# Nanobody variants against a bacterial stress responsive alpha-beta barrel domain protein

The target is a bacterial stress responsive alpha-beta barrel domain protein.

Target sequence: MKKFVLLALSLSLAFMSSNSLADHHKKSSAKQSVYRHVVCFKFKDEATENQITAIEKAFAALPSKIKSITGYEWGTNVSPENLAQGYTHCFIVSFKNKKGLEAYLPHKDHKAFVEQLLPVLDKAFVIDFVAK

Starting nanobody, numbered sequentially along the chain: EVQLVESGGGLVQPGRSLTLSCAASGFKVLAYVMGWYRQAPGKQRELVAAIRFQGTDYADSVKGRFTISRDNAKNSIYLQMNSLRPEDTALYYCAAKYLFTKDFKYWGQGTQVTVSS

All structures and outcomes here are computed predictions of the interface and its quality, and none has been checked by experiment.

## The CDR3 and CDR2 loops

The first candidate carries T101E in the binder's CDR3 and ranks better than the starting sequence. Thr101 has no steady contact with the target, whereas Glu101 forms a salt bridge with target Lys111. The longer, negatively charged side chain probably helps by reaching a positive charge on the target's helix. This candidate becomes the parent sequence, on which further mutations are made.

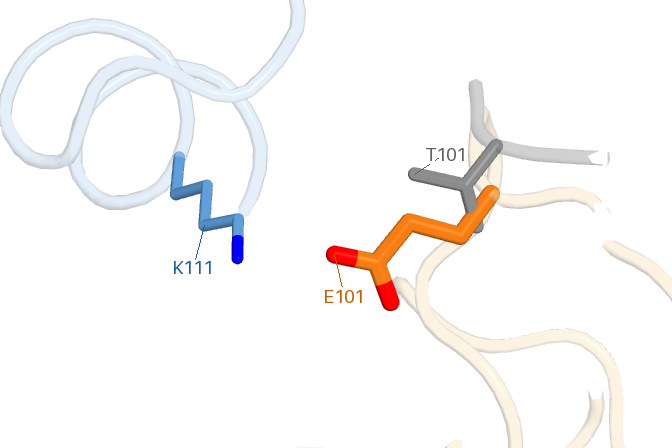
T101E beside target Lys111, with the old side chain in gray, the new one in orange and the target in blue. Here and below, any dashes link polar atoms that lie close in one sampled model; the description keeps to bonds found in a majority of the models.

Q54M, in CDR2, is predicted to be harmful. Gln54 lies against target Lys123, and methionine does the same without finding another partner. Giving up a polar amide for a hydrophobic side chain may be a poor trade beside this charged stretch of strand, though the contacts do not settle the cause. Gln54 stays.

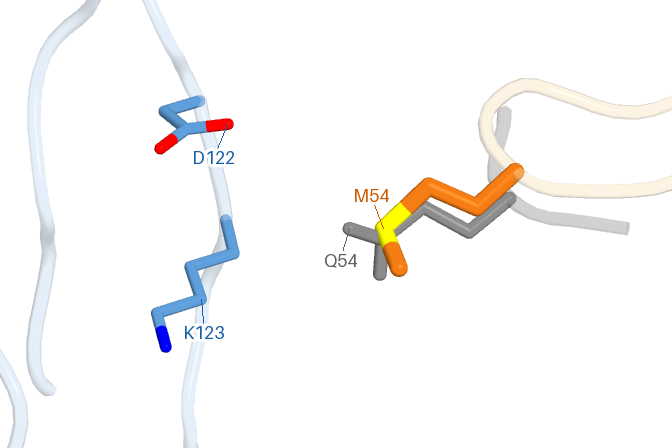
Q54M with target Asp122 and Lys123.

With F53W, also in CDR2, the nanobody is predicted to bind more tightly. Phe53 rests against target Leu118 and Leu121. Tryptophan keeps both contacts and extends to Asp122 and Lys123, so its larger ring system appears to cover more of the surface between helix and strand.

The pose also shifts, and binder Lys28 settles against target Glu115 and makes a hydrogen bond to it through its own backbone. Some of the benefit may therefore arise in CDR1. Trp53 joins Glu101 in the parent sequence.

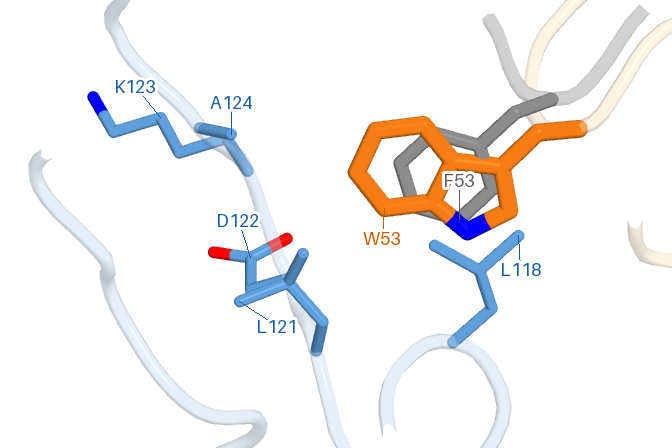
F53W with target Leu118, Leu121, Asp122, Lys123 and Ala124.

## CDR1 and the surrounding loops

The CDR1 mutation A31Y is inferior to the parent sequence by the score. Ala31 sits against target Glu115. Tyrosine keeps that contact, hydrogen bonds to the Glu115 backbone and reaches target Leu118. In the shifted pose, binder Gln54 meets target Lys123 and bonds to the backbone of Ala124, while binder Tyr98 bonds to Glu115.

Against these gains, binder Lys28 loses both its packing and its backbone hydrogen bond with Glu115, and binder Leu30 leaves target Pro119. The large ring seems to displace CDR1 contacts worth more than those it creates, and Ala31 is retained.

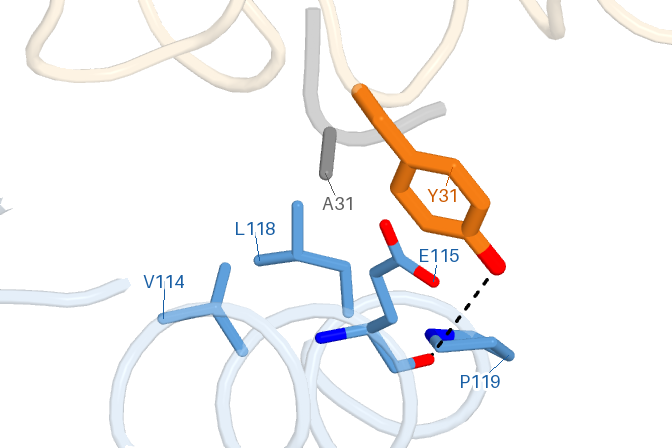
A31Y with target Val114, Glu115, Leu118 and Pro119.

K28H, in the same loop, ranks worse. Histidine still lies against target Glu115, but the backbone hydrogen bond made by Lys28 is gone. A flexible, positively charged lysine plausibly suits this acidic neighbor better than a shorter, mostly neutral ring, and may help position the loop's main chain. The parent sequence keeps Lys28.

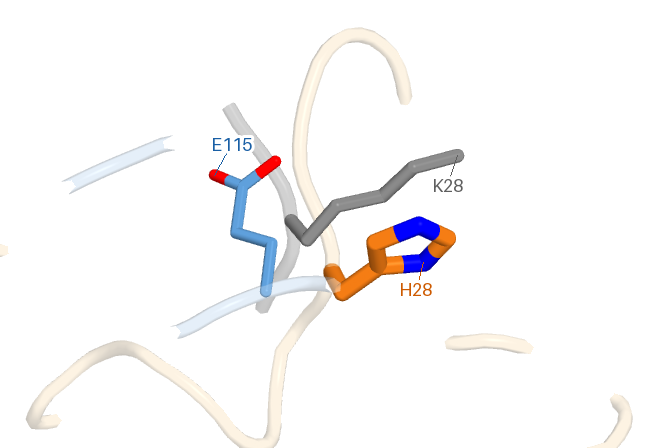
K28H with target Glu115.

In CDR3, K102T is predicted to be harmless, ranking about level with the parent sequence. Neither lysine nor threonine holds a steady contact with the target here, which may be why changing length and charge matters little even though the pose moves. The mutation is not carried forward.

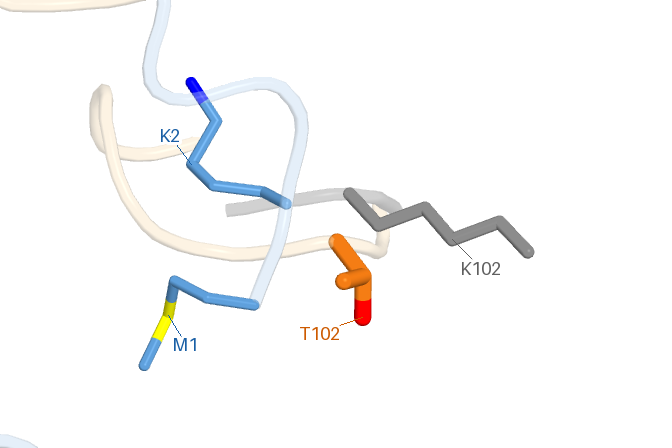
K102T with target Met1 and Lys2.

The candidate with A31L in CDR1 ranks far worse. Leucine keeps alanine's contact with target Glu115 and adds Val114. The binder shifts, and its Lys28 trades the backbone hydrogen bond to Glu115 for a salt bridge with the same residue. Branched bulk may push the loop out of its preferred seat, although these contacts do not explain why the penalty is so large. Alanine stays.

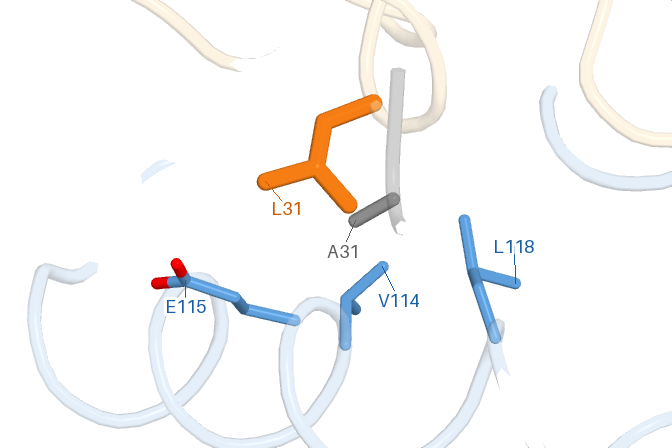
A31L with target Val114, Glu115 and Leu118.

Q54Y, in CDR2, gives a candidate predicted to bind more weakly. In the current parent sequence, Gln54 hydrogen bonds to the backbone of target Asp122. Tyrosine finds no lasting partner, and the pose changes. Taken with the methionine result, this suggests that a flexible polar amide suits the target's strand better than a more hydrophobic group, and Gln54 is kept.

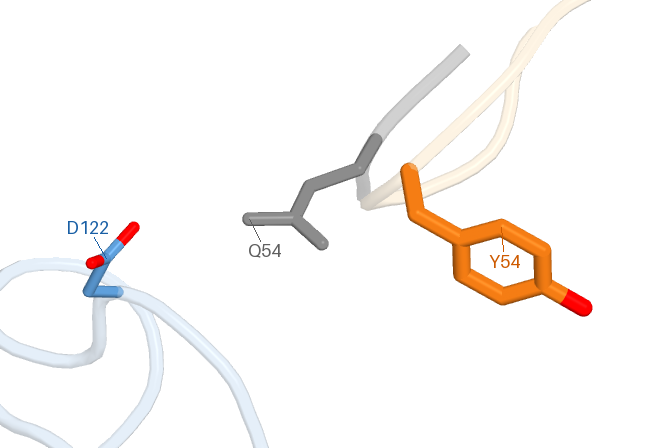
Q54Y with target Asp122.

Back in CDR1, K28Y is predicted to be harmful and is not adopted. Like histidine, tyrosine stays in contact with target Glu115 but loses the backbone hydrogen bond. Both residues have the same main-chain atoms as lysine, so the side chain presumably influences whether those atoms are placed well enough to bond.

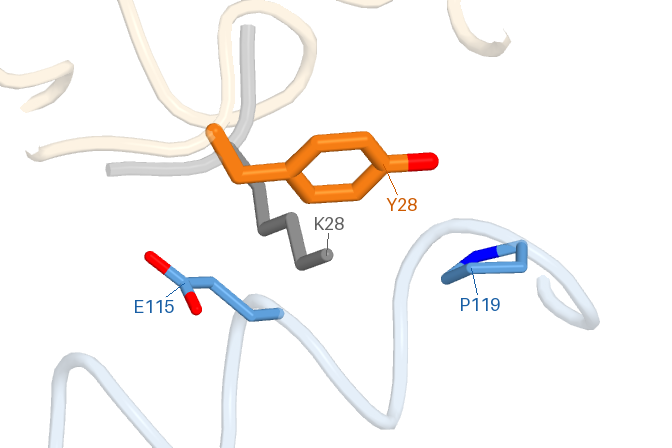
K28Y with target Glu115 and Pro119.

A31G is inferior by the score. Removing the methyl group from this CDR1 position gives up the contact with target Glu115 and leaves only a glancing touch on Leu118. Binder Lys28 again loses its backbone hydrogen bond. Glycine may leave a small gap or make the loop too flexible, so avoiding bulk does not appear to be sufficient. Ala31 remains.

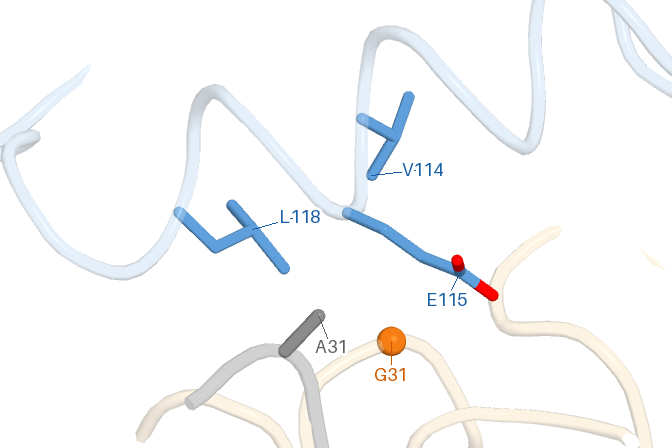
A31G with target Val114, Glu115 and Leu118.

At the same position, A31F ranks worse than the parent sequence. Phenylalanine adds target Leu118 to the Glu115 contact, and the pose shifts. Binder Trp53 now reaches target Ala124, Gln54 hydrogen bonds to that residue's backbone, and binder Tyr98 bonds to Glu115. As with tyrosine, however, binder Lys28 loses its packing and bond with Glu115, and Leu30 parts from target Pro119.

Tyrosine, leucine, glycine and phenylalanine all cost the Lys28 backbone hydrogen bond. Alanine, which is kept, seems to be the size that touches the helix without disturbing the rest of CDR1.

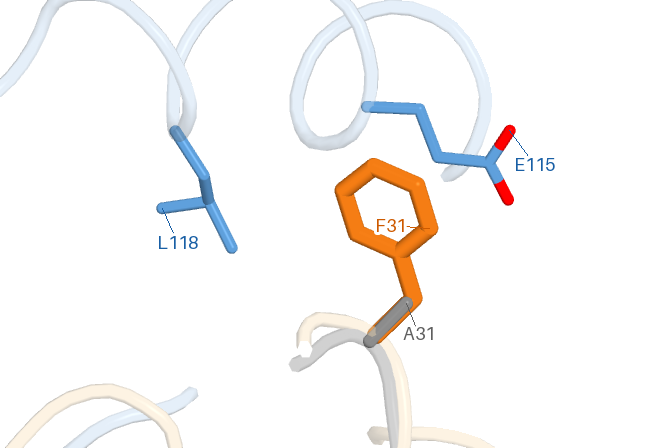
A31F with target Glu115 and Leu118, the old binder laid onto the new pose.

## Along the target's helix and adjoining strand

L99V, in CDR3, leaves the ranking essentially unchanged. Leu99 only grazes target Leu118, and the shorter valine makes no steady contact in a shifted pose. That marginal contact apparently contributes little. With no advantage to the swap, the parent sequence keeps Leu99.

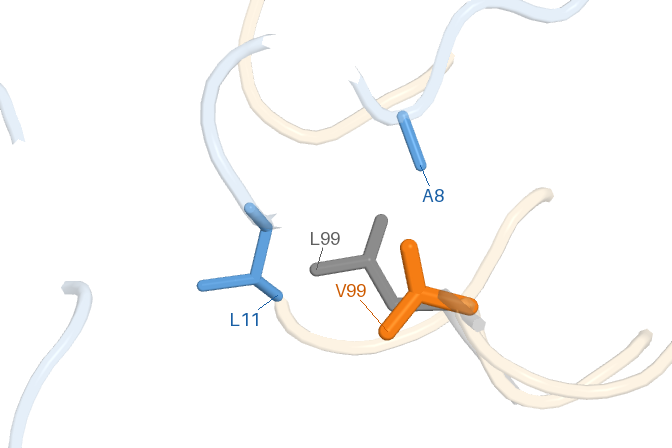
L99V with target Ala8 and Leu11, the old binder laid onto the new pose.

The neighboring mutation Y98R is predicted to be very harmful. In the parent sequence, Tyr98 hydrogen bonds to target His110 and lies against Lys111. The arginine candidate cannot be placed reliably on the target, so its contacts are unknown. Losing the aromatic ring and bringing a positive charge near Lys111 are both plausible causes, but neither can be confirmed. The mutation is dropped.

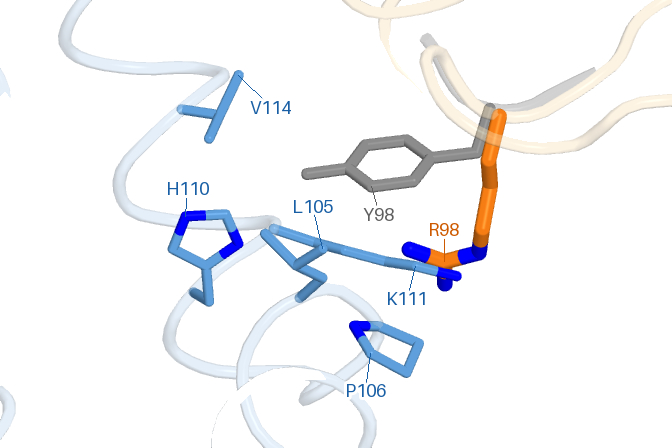
Y98R with target Leu105, Pro106, His110, Lys111 and Val114, the variant laid onto the earlier design's pose.

With W53Y in CDR2, the nanobody is predicted to bind much more weakly. Tyrosine holds on to target Leu118 and Leu121 and adds a hydrogen bond to the Leu121 backbone, but it lacks tryptophan's reach to Asp122 and Lys123. The backbone bond from binder Lys28 to target Glu115 also disappears. Both phenylalanine and tyrosine trail tryptophan here, which suggests that broad coverage matters more than an added polar bond. Trp53 stays.

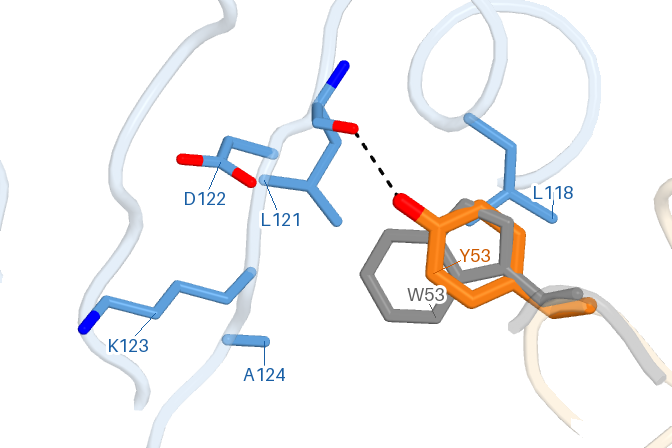
W53Y with target Leu118, Leu121, Asp122, Lys123 and Ala124.

The CDR3 candidate L99S ranks worse and is set aside. The pose moves, and leucine's faint contact with target Leu118 gives way to equally faint contacts with target Ser10 and Ala14. These explain little, since valine also loses Leu118 without penalty. One possibility is that a hydrophobic side chain at position 99 supports the shape of CDR3 in a way that small, polar serine cannot.

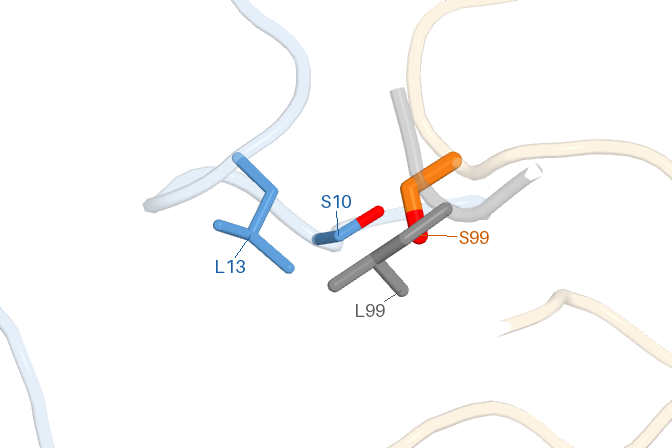
L99S with target Ser10 and Leu13, the old binder laid onto the new pose.

Y98F, also in CDR3, is superior by the score. Removing the hydroxyl ends the hydrogen bond to target His110, but the ring stays against Lys111 and, in a shifted pose, also meets Val114. Phenylalanine probably fits more closely against the nonpolar surface formed by the valine and the lysine's carbon chain. Together with the arginine result, this points to the ring as the useful feature. Phe98 enters the parent sequence alongside Trp53 and Glu101.

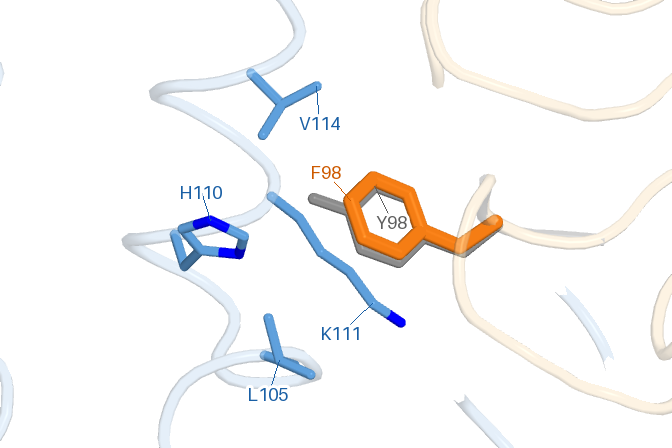
Y98F with target Leu105, His110, Lys111 and Val114, the old binder laid onto the new pose.

Against this updated parent sequence, the CDR1 mutation K28N is predicted to be harmful. Asparagine remains against target Glu115, but the pose shifts and the backbone hydrogen bond is lost. A small polar residue thus loses the same bond as histidine and tyrosine, so ring bulk alone is an unlikely explanation. Lysine's length, charge or both may be what matters, and it is retained.

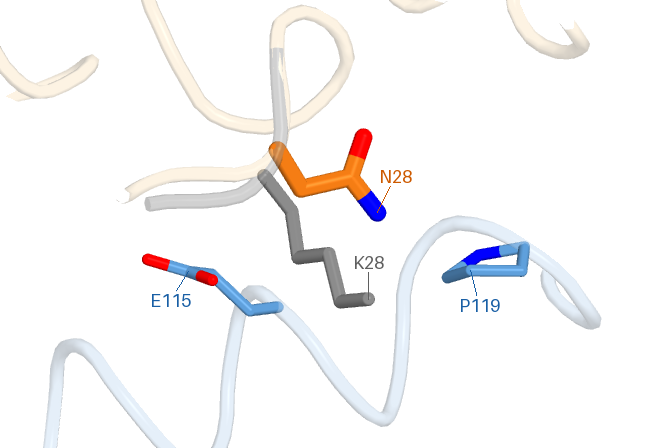
K28N with target Glu115 and Pro119.

## The interface as a whole

The best candidate of the series combines F53W, Y98F and T101E. It ranks far better than the starting nanobody, and its interface is predicted with confidence.

Final sequence: EVQLVESGGGLVQPGRSLTLSCAASGFKVLAYVMGWYRQAPGKQRELVAAIRWQGTDYADSVKGRFTISRDNAKNSIYLQMNSLRPEDTALYYCAAKFLFEKDFKYWGQGTQVTVSS

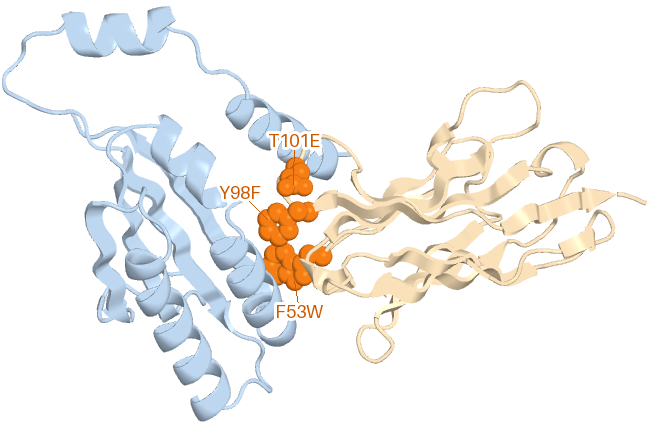
The whole final complex, with the target in pale blue, the binder in pale orange and the side chains that differ from the start as orange spheres.

The predictions favor a binder that covers the target's helical surface and adjoining strand with nonpolar side chains, supported by well-placed polar contacts. In CDR2, they favor tryptophan at position 53, spanning target Leu118, Leu121, Asp122 and Lys123, and glutamine at 54, bonded to the Asp122 backbone. In CDR3, they favor phenylalanine at 98 against target Lys111 and Val114, and glutamate at 101 to pair with Lys111. Binder Phe100 lies against target Leu105 and His110, and binder Leu30 against target Leu118 and Pro119, though neither position is varied here.

In CDR1, the preferred residues are lysine at 28 and alanine at 31, both meeting target Glu115. Every candidate seen to lose the Lys28 backbone hydrogen bond ranks worse, even when it gains contacts elsewhere. There is more freedom in CDR3, where valine at 99 and threonine at 102 are each tolerated.

The predictions weigh most heavily against leucine at 31, tyrosine at 53 and arginine at 98. They also disfavor glycine or an aromatic ring at 31, methionine or tyrosine at 54, serine at 99, and histidine, tyrosine or asparagine in place of Lys28.